# Fitting a minibinder to a phosphotyrosine phosphatase

The surface covered by this binder is a patch of loops and short helical stretches, where exposed phenylalanines lie among polar and charged side chains. It belongs to a phosphotyrosine protein phosphatase I domain-containing protein from Bacilli. The 94-residue minibinder meets it with its third and fourth helices.

Target sequence: MRHILFVCTGNTCRSPMAAAILKNKALEGIEVKSAGIFATNGSDASEHAKQVLENNQISCSHRSQPLTGAEVDWADLILTMTGSHKSVIQQHFPQAVEKVFTLKEFSGSGAFDLDVIDPFGGSMMEYEETFRELQQLIDKVIGKINE

Starting binder sequence: HSLLDELLELLREYIENGGSEEDFKKVEKVLWEVIKELLRESGISPSRITELYWRLLKEGVVWAAKRAVVEGKPEKMRENVEYVLDVFVKIVAQ

Structure prediction before any mutation:
Amino acid sequence: MRHILFVCTGNTCRSPMAAAILKNKALEGIEVKSAGIFATNGSDASEHAKQVLENNQISCSHRSQPLTGAEVDWADLILTMTGSHKSVIQQHFPQAVEKVFTLKEFSGSGAFDLDVIDPFGGSMMEYEETFRELQQLIDKVIGKINE
Amino acid sequence: HSLLDELLELLREYIENGGSEEDFKKVEKVLWEVIKELLRESGISPSRITELYWRLLKEGVVWAAKRAVVEGKPEKMRENVEYVLDVFVKIVAQ
């Protein structure tokens, strides 16, 4: 069983979409959670995130949670949306240093900017662009975790 | 408290005006003064704020302010922003 944790800022947009995308693949031996650096417990995913997931036939059953040591210890691999998220995890949870990567870094994107832009407060078009990017990155993650 | 009131006003303007770079620079200037004061009150040097921590804080306060607007609860903006600031101070405190 491989435990994968996605991390973003509020756990209402990027990380819930990423988690839903990977869960939808229904891969054997993979369990997925998400959390947020500034999240509180129990918030729903944003309406635009839920709508874009629904438009792509991906179910979303999500309640936000803060990133805690328990979730860090649960994870075998931590995938963050930004380098700032990664840096905070490395410093605040030193036990995670060898298992935390940005999503783009882990996927091998080779980009100068390793951040997934936050669509929050933006249009459905911006959410759709983020969804497509996450989908492509997660396809690459699946390839790497099977290595 | 007056720095926080100023920050909240600038965040409202930034969001209402569609997220211009000019408005964001104003947010950044006042946010820096706010976080320096909060760290000073906690006995923490602002030198502990790395560039990546600074980017995290900026993203977090903008997210918190936008959350109030998106959820139709503008009266919650102060609470949302204060929560992010409190969490950030704890992160810097290690």
């Amino acid at each position: 069983m491989r435990h994968i944790l996605f991390v973003c800022t509020g756990n209402t947009c990027r990380s819930p979409m990423a988690a839903a995308i990977l869960k939808n693949k229904a891969l054997e031996g993979i369990e997925v959670k998400s959390a947020g650096i500034f999240a509180t417990n129990g918030s729903d995913a944003s309406e635009h995130a839920k709508q874009v997931l629904e438009n792509n036939q991906i179910s979303c059953s999500h309640r936000s949670q803060p990133l805690t040591g328990a979730e860090v210890d649960w994870a075998d691999l931590i995938l963050t949306m930004t380098g700032s998220h990664k840096s905070v995890i490395q410093q605040h949870f030193p036990q995670a240093v060898e298992k935390v990567f940005t999503l783009k870094e882990f996927s091998g994107s080779g980009a100068f900017d390793l951040d997934v832009i936050d669509p929050f407060g933006g249009s459905m078009m911006e959410y759709e662009e983020t969804f497509r990017e996450l989908q492509q990155l997660i396809d690459k993650v699946i390839g790497k975790i099977n290595e | 408290h007056s720095l926080l009131d100023e920050l909240l006003e600038l965040l409202r303007e930034y969001i209402e005006n569609g997220g211009s770079e000019e408005d964001f620079k104003k947010v950044e200037k006042v946010l820096w003064e706010v976080i320096k004061e909060l760290l000073r009150e906690s006995g923490i040097s602002p030198s502990r704020i790395t560039e990546l921590y600074w980017r995290l804080l900026k993203e977090g306060v903008v997210w918190a302010a936008k959350r109030a607007v998106v959820e139709g609860k503008p009266e919650k903006m102060r609470e949302n922003v204060e929560y992010v600031l409190d969490v950030f101070v704890k992160i810097v405190a290690q």

All structures and changes in binding described here come from computation, not experiment. Each step makes substitutions in the binder and is compared with the reference, the best design up to that point.

## The loops around the target's phenylalanines

What do p.Lys66Phe and p.Tyr83Ser do, given that Lys66 lies against the target's Phe120 and hydrogen-bonds to its backbone, while Tyr83 bonds to the backbone of the target's Ala39 and rests on Thr40? The variant ranks far worse. Phe66 touches Phe120 and Gly121 but cannot donate a hydrogen bond, and Ser83 loses touch with the target, probably because it is too short. Either loss could contribute.

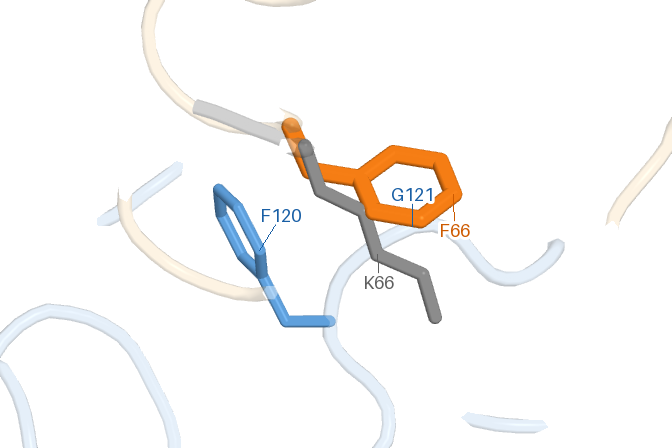
The p.Lys66Phe substitution beside the target's Phe120 and Gly121, with the old side chain gray, the new one orange and target residues blue. Here and below, any dashes link polar atoms that lie close in one sampled model; the text counts only contacts that most of the models share.

The binder's Leu56 sits against the target's Phe38 and Val88, its Val70 against Phe120, and its Val84 against Phe38. How does it fare with p.Leu56Val, p.Val70Trp and p.Val84Leu? It is a far poorer predicted binder, and cannot be placed reliably on the target. All three residues stay hydrophobic, so shape may be the problem, but there are no dependable contacts to check.

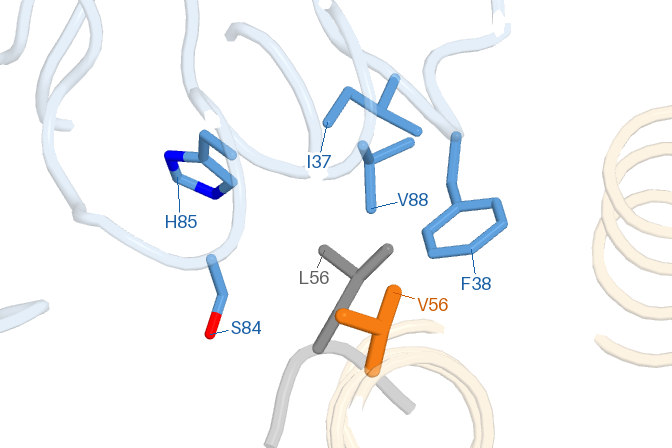
The p.Leu56Val substitution near the target's Ile37, Phe38 and Val88.

What follows from reversing two charges with p.Glu59Arg and p.Arg67Glu? Glu59 hydrogen-bonds to the target's Thr9 and forms a salt bridge with Arg14, despite the like charge of nearby Asp118. Arg67 bonds to the target's Ser43 and leans on Phe120.

This design ranks far worse. Arg59 finds a salt bridge with the target's Asp115 and Glu67 still touches Phe120, but the original polar links go, as does the contact from the binder's Val70. The new ion pair apparently cannot replace them.

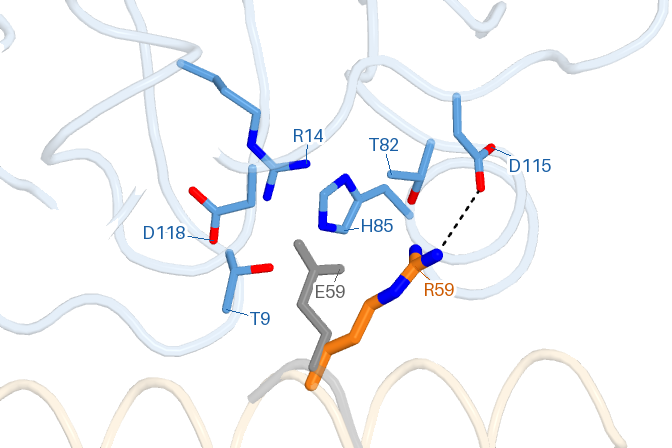
The p.Glu59Arg substitution among the target's Thr9, Arg14, Asp115 and Asp118.

On the binder's fourth helix, Val84 meets the target's Phe38 and Ile91 meets its Val88. What is the effect of p.Val84Arg with p.Ile91Val? The result is a far poorer predicted binder with no trustworthy bound arrangement. A long, charged arginine may be hard to fit in a hydrophobic spot, though the shortening at 91 could also matter.

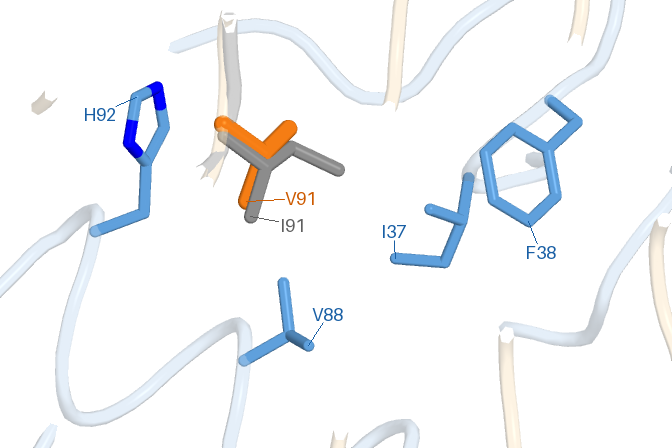
The p.Ile91Val substitution near the target's Val88 and His92, with the variant laid onto the earlier design's pose.

How do p.Arg67Val, p.Tyr83Lys and p.Phe88Tyr turn out? They replace the binder's links to the target's Ser43 and Phe120, to Ala39 and Thr40, and to Phe38, respectively. The variant ranks far worse. The new side chains still touch Phe120, Thr40 and Phe38, but the hydrogen bonds to Ser43 and Ala39 disappear, suggesting that contact alone is not enough.

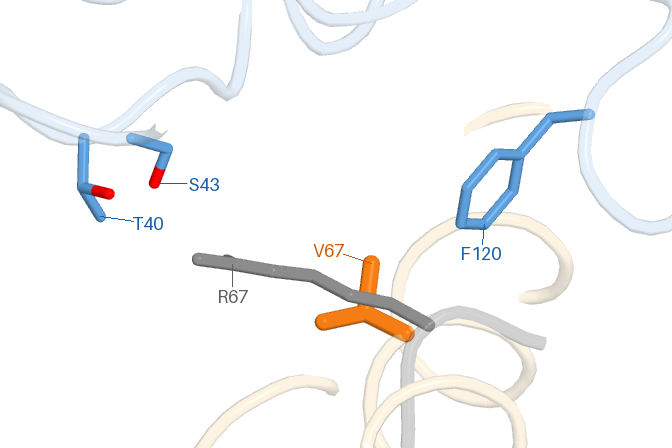
The p.Arg67Val substitution beside the target's Thr40, Ser43 and Phe120.

## The target's helix and the neighboring loops

The binder's Leu52 covers the target's Gly83, Ser84 and Ser87, with a backbone hydrogen bond to Ser84. What happens when p.Leu52His joins p.Lys66Leu and p.Tyr83Met, which replace the residues bonded to the target's backbone at Phe120 and Ala39?

The design ranks about the same, and the reference stays. His52 bonds to Ser84 and touches Ser87, Leu66 lies against Phe120 and Gly121, and Met83 reaches Phe38. The hydrogen bonds from 66 and 83 are therefore dispensable in this combination, perhaps offset by the new contacts.

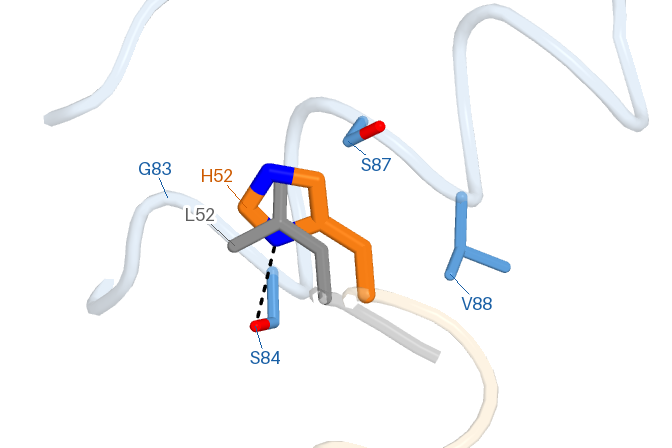
The p.Leu52His substitution beside the target's Gly83, Ser84 and Ser87.

What about p.Glu59Lys, which replaces the partner of the target's Thr9 and Arg14, with p.Lys90Thr, at a residue that only grazes the target's His92? This is a far poorer predicted binder. Lys59 merely brushes the target's Thr82 and Asp115, and the binder's Leu52 stops packing against Ser84. Thr90 is as marginal as the lysine it replaces, so the charge reversal near Arg14 is the likelier cause.

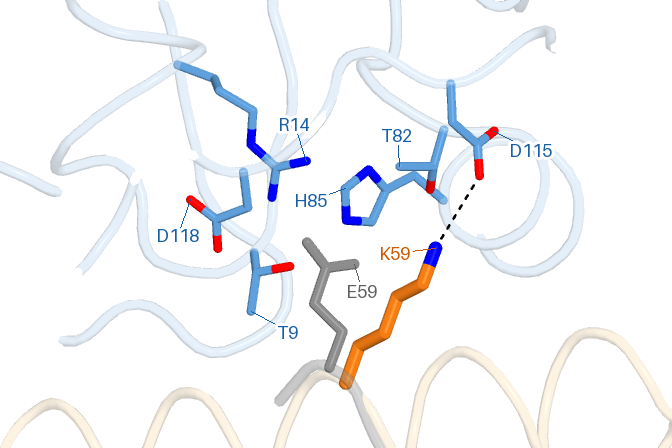
The p.Glu59Lys substitution among the target's Thr9, Arg14, Thr82 and Asp115.

Leu52 lies over the target's Gly83, Ser84 and Ser87, and Leu56 over its Phe38 and Val88. Where do p.Leu52Phe and p.Leu56Glu leave the design? It ranks roughly level with the reference and is not carried forward.

Phe52 keeps both serine contacts. Glu56 bonds to the target's Thr9 while lying along Ile37, Phe38 and Val88, and the binder's Ile91 shifts from Val88 to His92. However, the binder's Tyr53 loses its hydrogen bond to the target's Gln91, and Trp63 loses contact with Thr9. Gains and losses plausibly cancel.

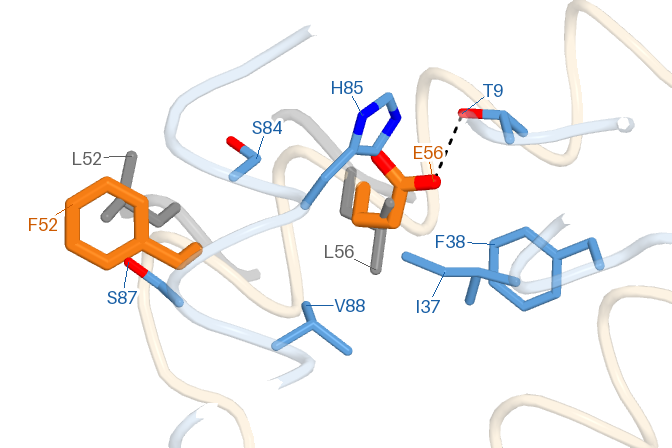
The p.Leu52Phe and p.Leu56Glu substitutions near the target's Thr9, Phe38, Ser84, Ser87 and Val88.

Arg67 engages the target's Ser43 and Phe120, and the binder's Phe88 meets the target's Phe38. What comes of p.Arg67Ile with p.Phe88Met? The pair ranks far worse. Ile67 keeps Phe120 but cannot bond to Ser43, and Met88 scarcely reaches Phe38. The binder's Ile91 gains the target's His92, while Leu52 slips from Ser84. Weaker contact at both substituted sites is a reasonable explanation.

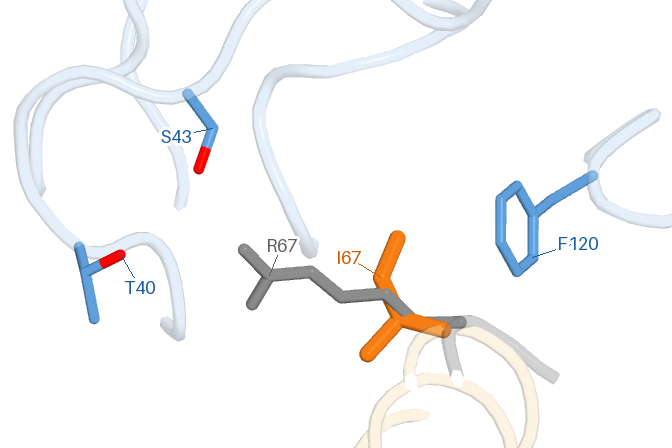
The p.Arg67Ile substitution beside the target's Thr40, Ser43 and Phe120.

What if p.Leu52Tyr changes the residue over the target's serines, while p.Val84Lys and p.Phe88Leu change residues touching its Phe38? The variant is a far poorer predicted binder, and its position on the target is uncertain. Since the similar phenylalanine is tolerated at 52, suspicion falls more on the altered hydrophobic cluster around Phe38.

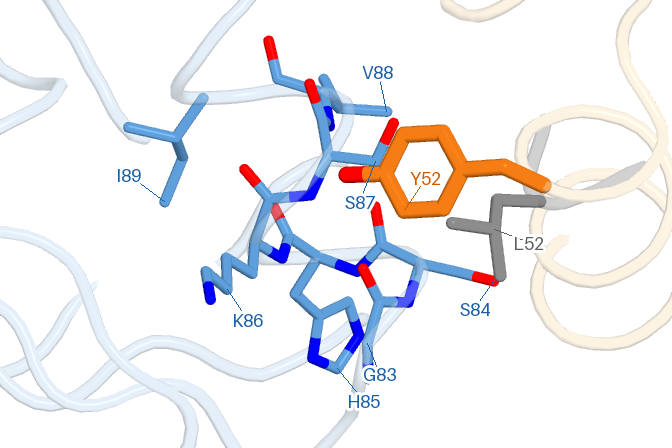
The p.Leu52Tyr substitution near the target's Ser84, Ser87 and Val88, with the variant laid onto the earlier design's pose.

## The hydrophobic middle of the interface

The binder's Trp63 spans the target's Thr9, Gly10 and Phe120, while its Leu56 touches Phe38 and Val88, and its Val87 touches Phe38. How do p.Leu56Phe, p.Trp63Phe and p.Val87Ile compare?

Together they rank far worse. Each new residue keeps the old partners, and Phe56 adds the target's Ile37. Elsewhere, though, the binder's Phe88 and Ile91 lose their packing, and Leu52 loses its backbone hydrogen bond. Extra bulk at 56 and 87 may push neighbors away, and the smaller ring at 63 may cover less surface.

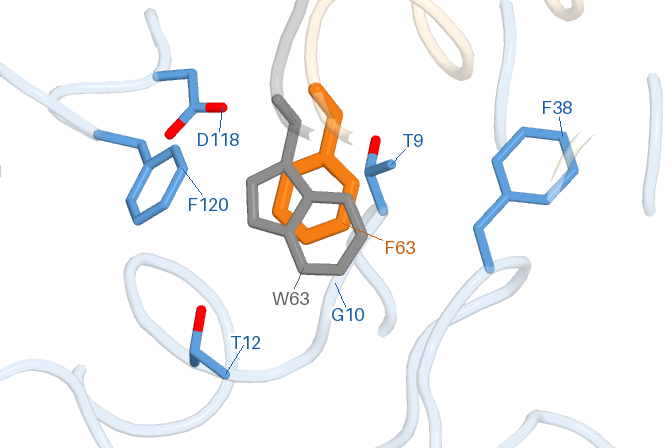
The p.Trp63Phe substitution beside the target's Thr9, Gly10 and Phe120.

What do new rings bring in p.Lys66His, p.Val87Phe and p.Phe88Trp? Lys66 touches and bonds to the target's Phe120, and the other two residues flank its Phe38. They yield a far poorer predicted binder. His66 touches Phe120 and Gly121 without the hydrogen bond, Phe87 reaches Ile37 and Phe38, and both Trp88 and the binder's Tyr83 meet Phe38. These contacts do not explain so large a drop, although crowding is possible.

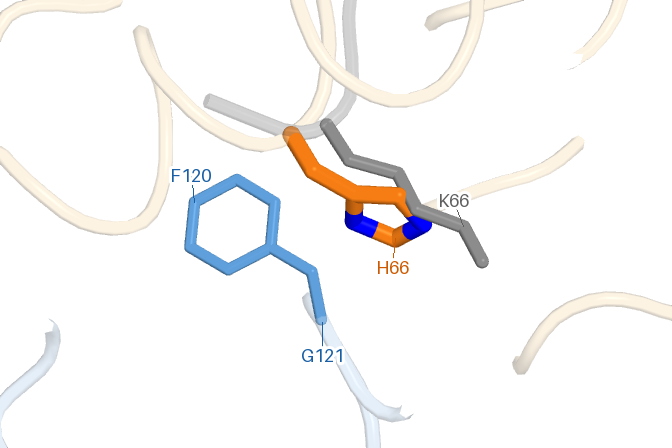
The p.Lys66His substitution beside the target's Phe120 and Gly121.

## The rim and its links to the center

The binder's Thr50, in a loop, has no lasting target contact. Tyr53 touches the target's Val88 and Gln91, bonding to the latter, and Tyr83 engages its Ala39 and Thr40. What results from p.Thr50Asp, p.Tyr53Met and p.Tyr83His?

This design ranks better and becomes the reference, carrying all three substitutions forward. Asp50 takes over the hydrogen bond to Gln91, while Met53 only skims Val88 and Gln91. His83 keeps Thr40 and bonds to the backbone of Phe38. The relocated bonds may have more favorable geometry, but no single substitution can be credited.

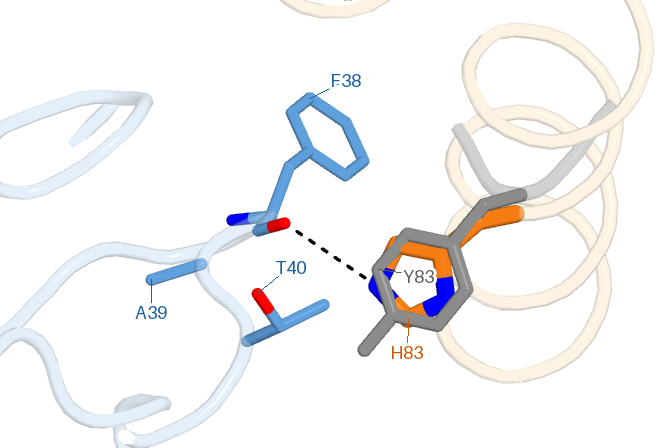
The p.Tyr83His substitution beside the target's Phe38, Ala39 and Thr40.

In this reference, Phe24 makes no regular target contact, Met53 grazes the target's Val88 and Gln91, and Gln94 touches and bonds to its His92. What do p.Phe24Met, p.Met53Lys and p.Gln94Asn change? The variant is neither a clearly better nor a poorer predicted binder, so it is set aside. Met24 remains out of contact, Lys53 bonds to Gln91, and Asn94 bonds to both the side chain and backbone of His92. At an exposed edge, such extra bonds may do little more than replace bonds to water.

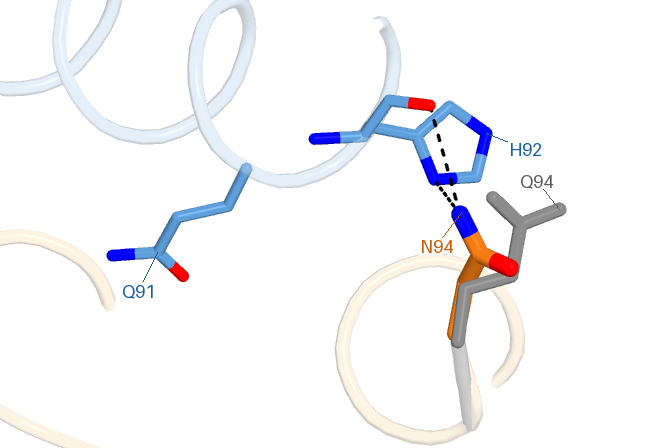
The p.Gln94Asn substitution beside the target's Gln91 and His92.

How does the design respond to p.Leu52Ile, p.Glu59Trp and p.Val84Ile? The old residues meet the target's Ser84 and Ser87, its Thr9 and Arg14, and its Phe38, respectively. It ranks far worse, and no dependable complex emerges. Tryptophan is bulky and cannot form a salt bridge with Arg14, which makes it a plausible cause, though either isoleucine might also fit badly.

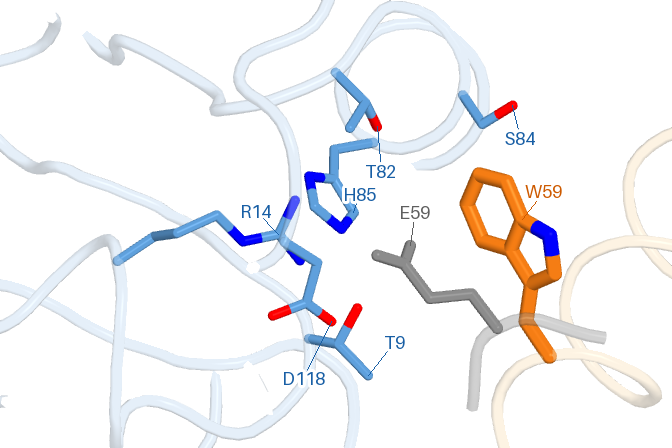
The p.Glu59Trp substitution among the target's Thr9, Arg14 and Asp118.

Asp50 bonds to the target's Gln91, Arg67 to its Ser43, and His83 to the backbone of its Phe38. What happens with p.Asp50Tyr, p.Arg67Ile and the reversion p.His83Tyr? The outcome is a poorer predicted binder. Tyr83 recovers its bond to Ala39, but Tyr50 merely rests against Gln91, and Ile67 holds only Phe120. Losing the hydrogen bonds at 50 and 67 probably contributes.

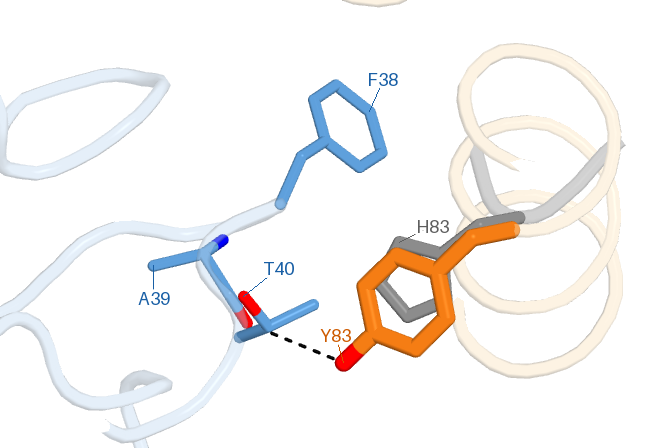
The p.His83Tyr substitution beside the target's Phe38, Ala39 and Thr40.

The binder's Ile44 has no persistent target contact, whereas Leu52 touches the target's Ser84 and Ser87 and makes a backbone hydrogen bond to Ser84. What is the effect of p.Ile44Val with p.Leu52Gln?

The variant is a better predicted binder, and both substitutions enter the reference. Gln52 keeps the serine contacts and hydrogen-bonds to both the backbone and side chain of Ser84, while the binder's Ile91 gains the target's His92. An amide, which can donate and accept hydrogen bonds, seems well suited to this polar patch. Val44 stays out of contact, but an indirect contribution cannot be excluded.

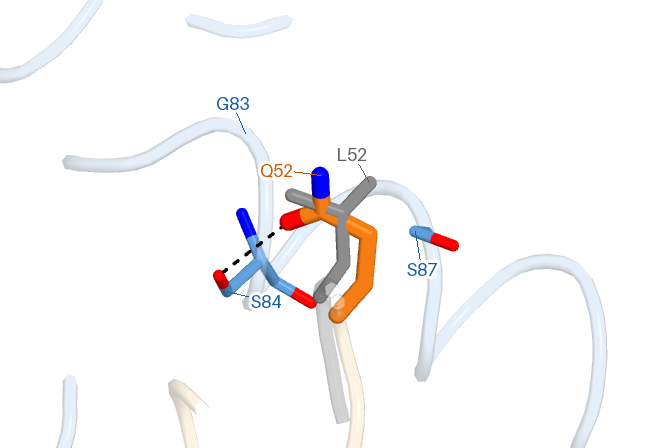
The p.Leu52Gln substitution beside the target's Gly83, Ser84 and Ser87.

What do p.Gly60Ala, p.Val70Gln and p.Ile91Val do, when Gly60 just brushes the target's Thr9 and Phe38, Val70 touches its Phe120, and Ile91 spans its Val88 and His92? The design ranks worse. Ala60 meets Phe38 and Gln70 keeps Phe120, but Val91 retains only His92, and the binder's Leu56 trades the target's Ile37 for His85. The shorter reach at 91 may loosen the fit, or the added methyl at 60 may shift the helix.

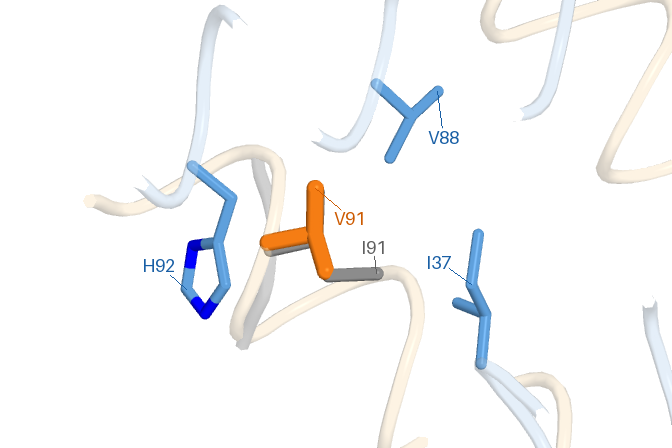
The p.Ile91Val substitution near the target's Ile37, Val88 and His92.

## The whole interface

The best design overall carries p.Ile44Val, p.Thr50Asp, p.Leu52Gln, p.Tyr53Met and p.Tyr83His. It ranks far better than the starting binder, and its interface is predicted with confidence.

Final binder sequence: HSLLDELLELLREYIENGGSEEDFKKVEKVLWEVIKELLRESGVSPSRIDEQMWRLLKEGVVWAAKRAVVEGKPEKMRENVEHVLDVFVKIVAQ

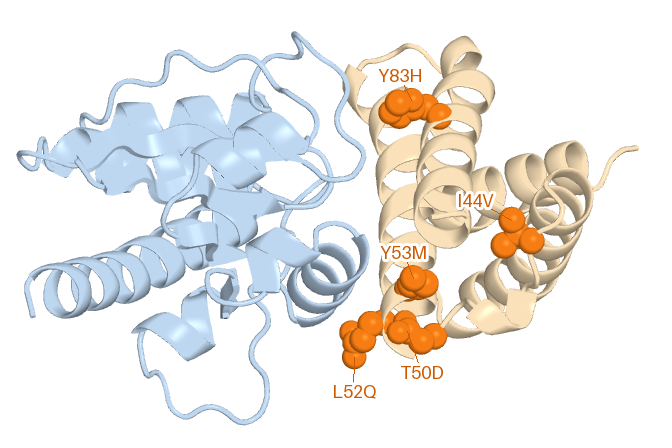
The final complex, with the target pale blue, the binder pale orange and side chains that differ from the start shown as orange spheres.

Because the substitutions come in groups, preferences at single positions remain inferences. The predictions favor a closely fitted hydrophobic center. The binder's Leu56, Val84, Val87 and Phe88 surround the target's Phe38, Trp63 spans Phe38 and Phe120, Val70 adds to the cover of Phe120, and Ile91 reaches the target's Val88 and His92.

They also favor specific polar partners: glutamate at 59 for the target's Thr9 and Arg14, and arginine at 67 for its Ser43 and Phe120. At the rim, the preferred set is Asp50 for the target's Gln91, Gln52 for its Ser84, and His83 for the backbone of its Phe38. Binder positions 53, 66 and 94 appear to allow some variation.

The changes to avoid, on these predictions, are a positive or bulky residue at 59, loss of the arginine at 67, shortening at 91, and added charge or bulk at 84, or reshaping at 87 and 88, around the target's Phe38.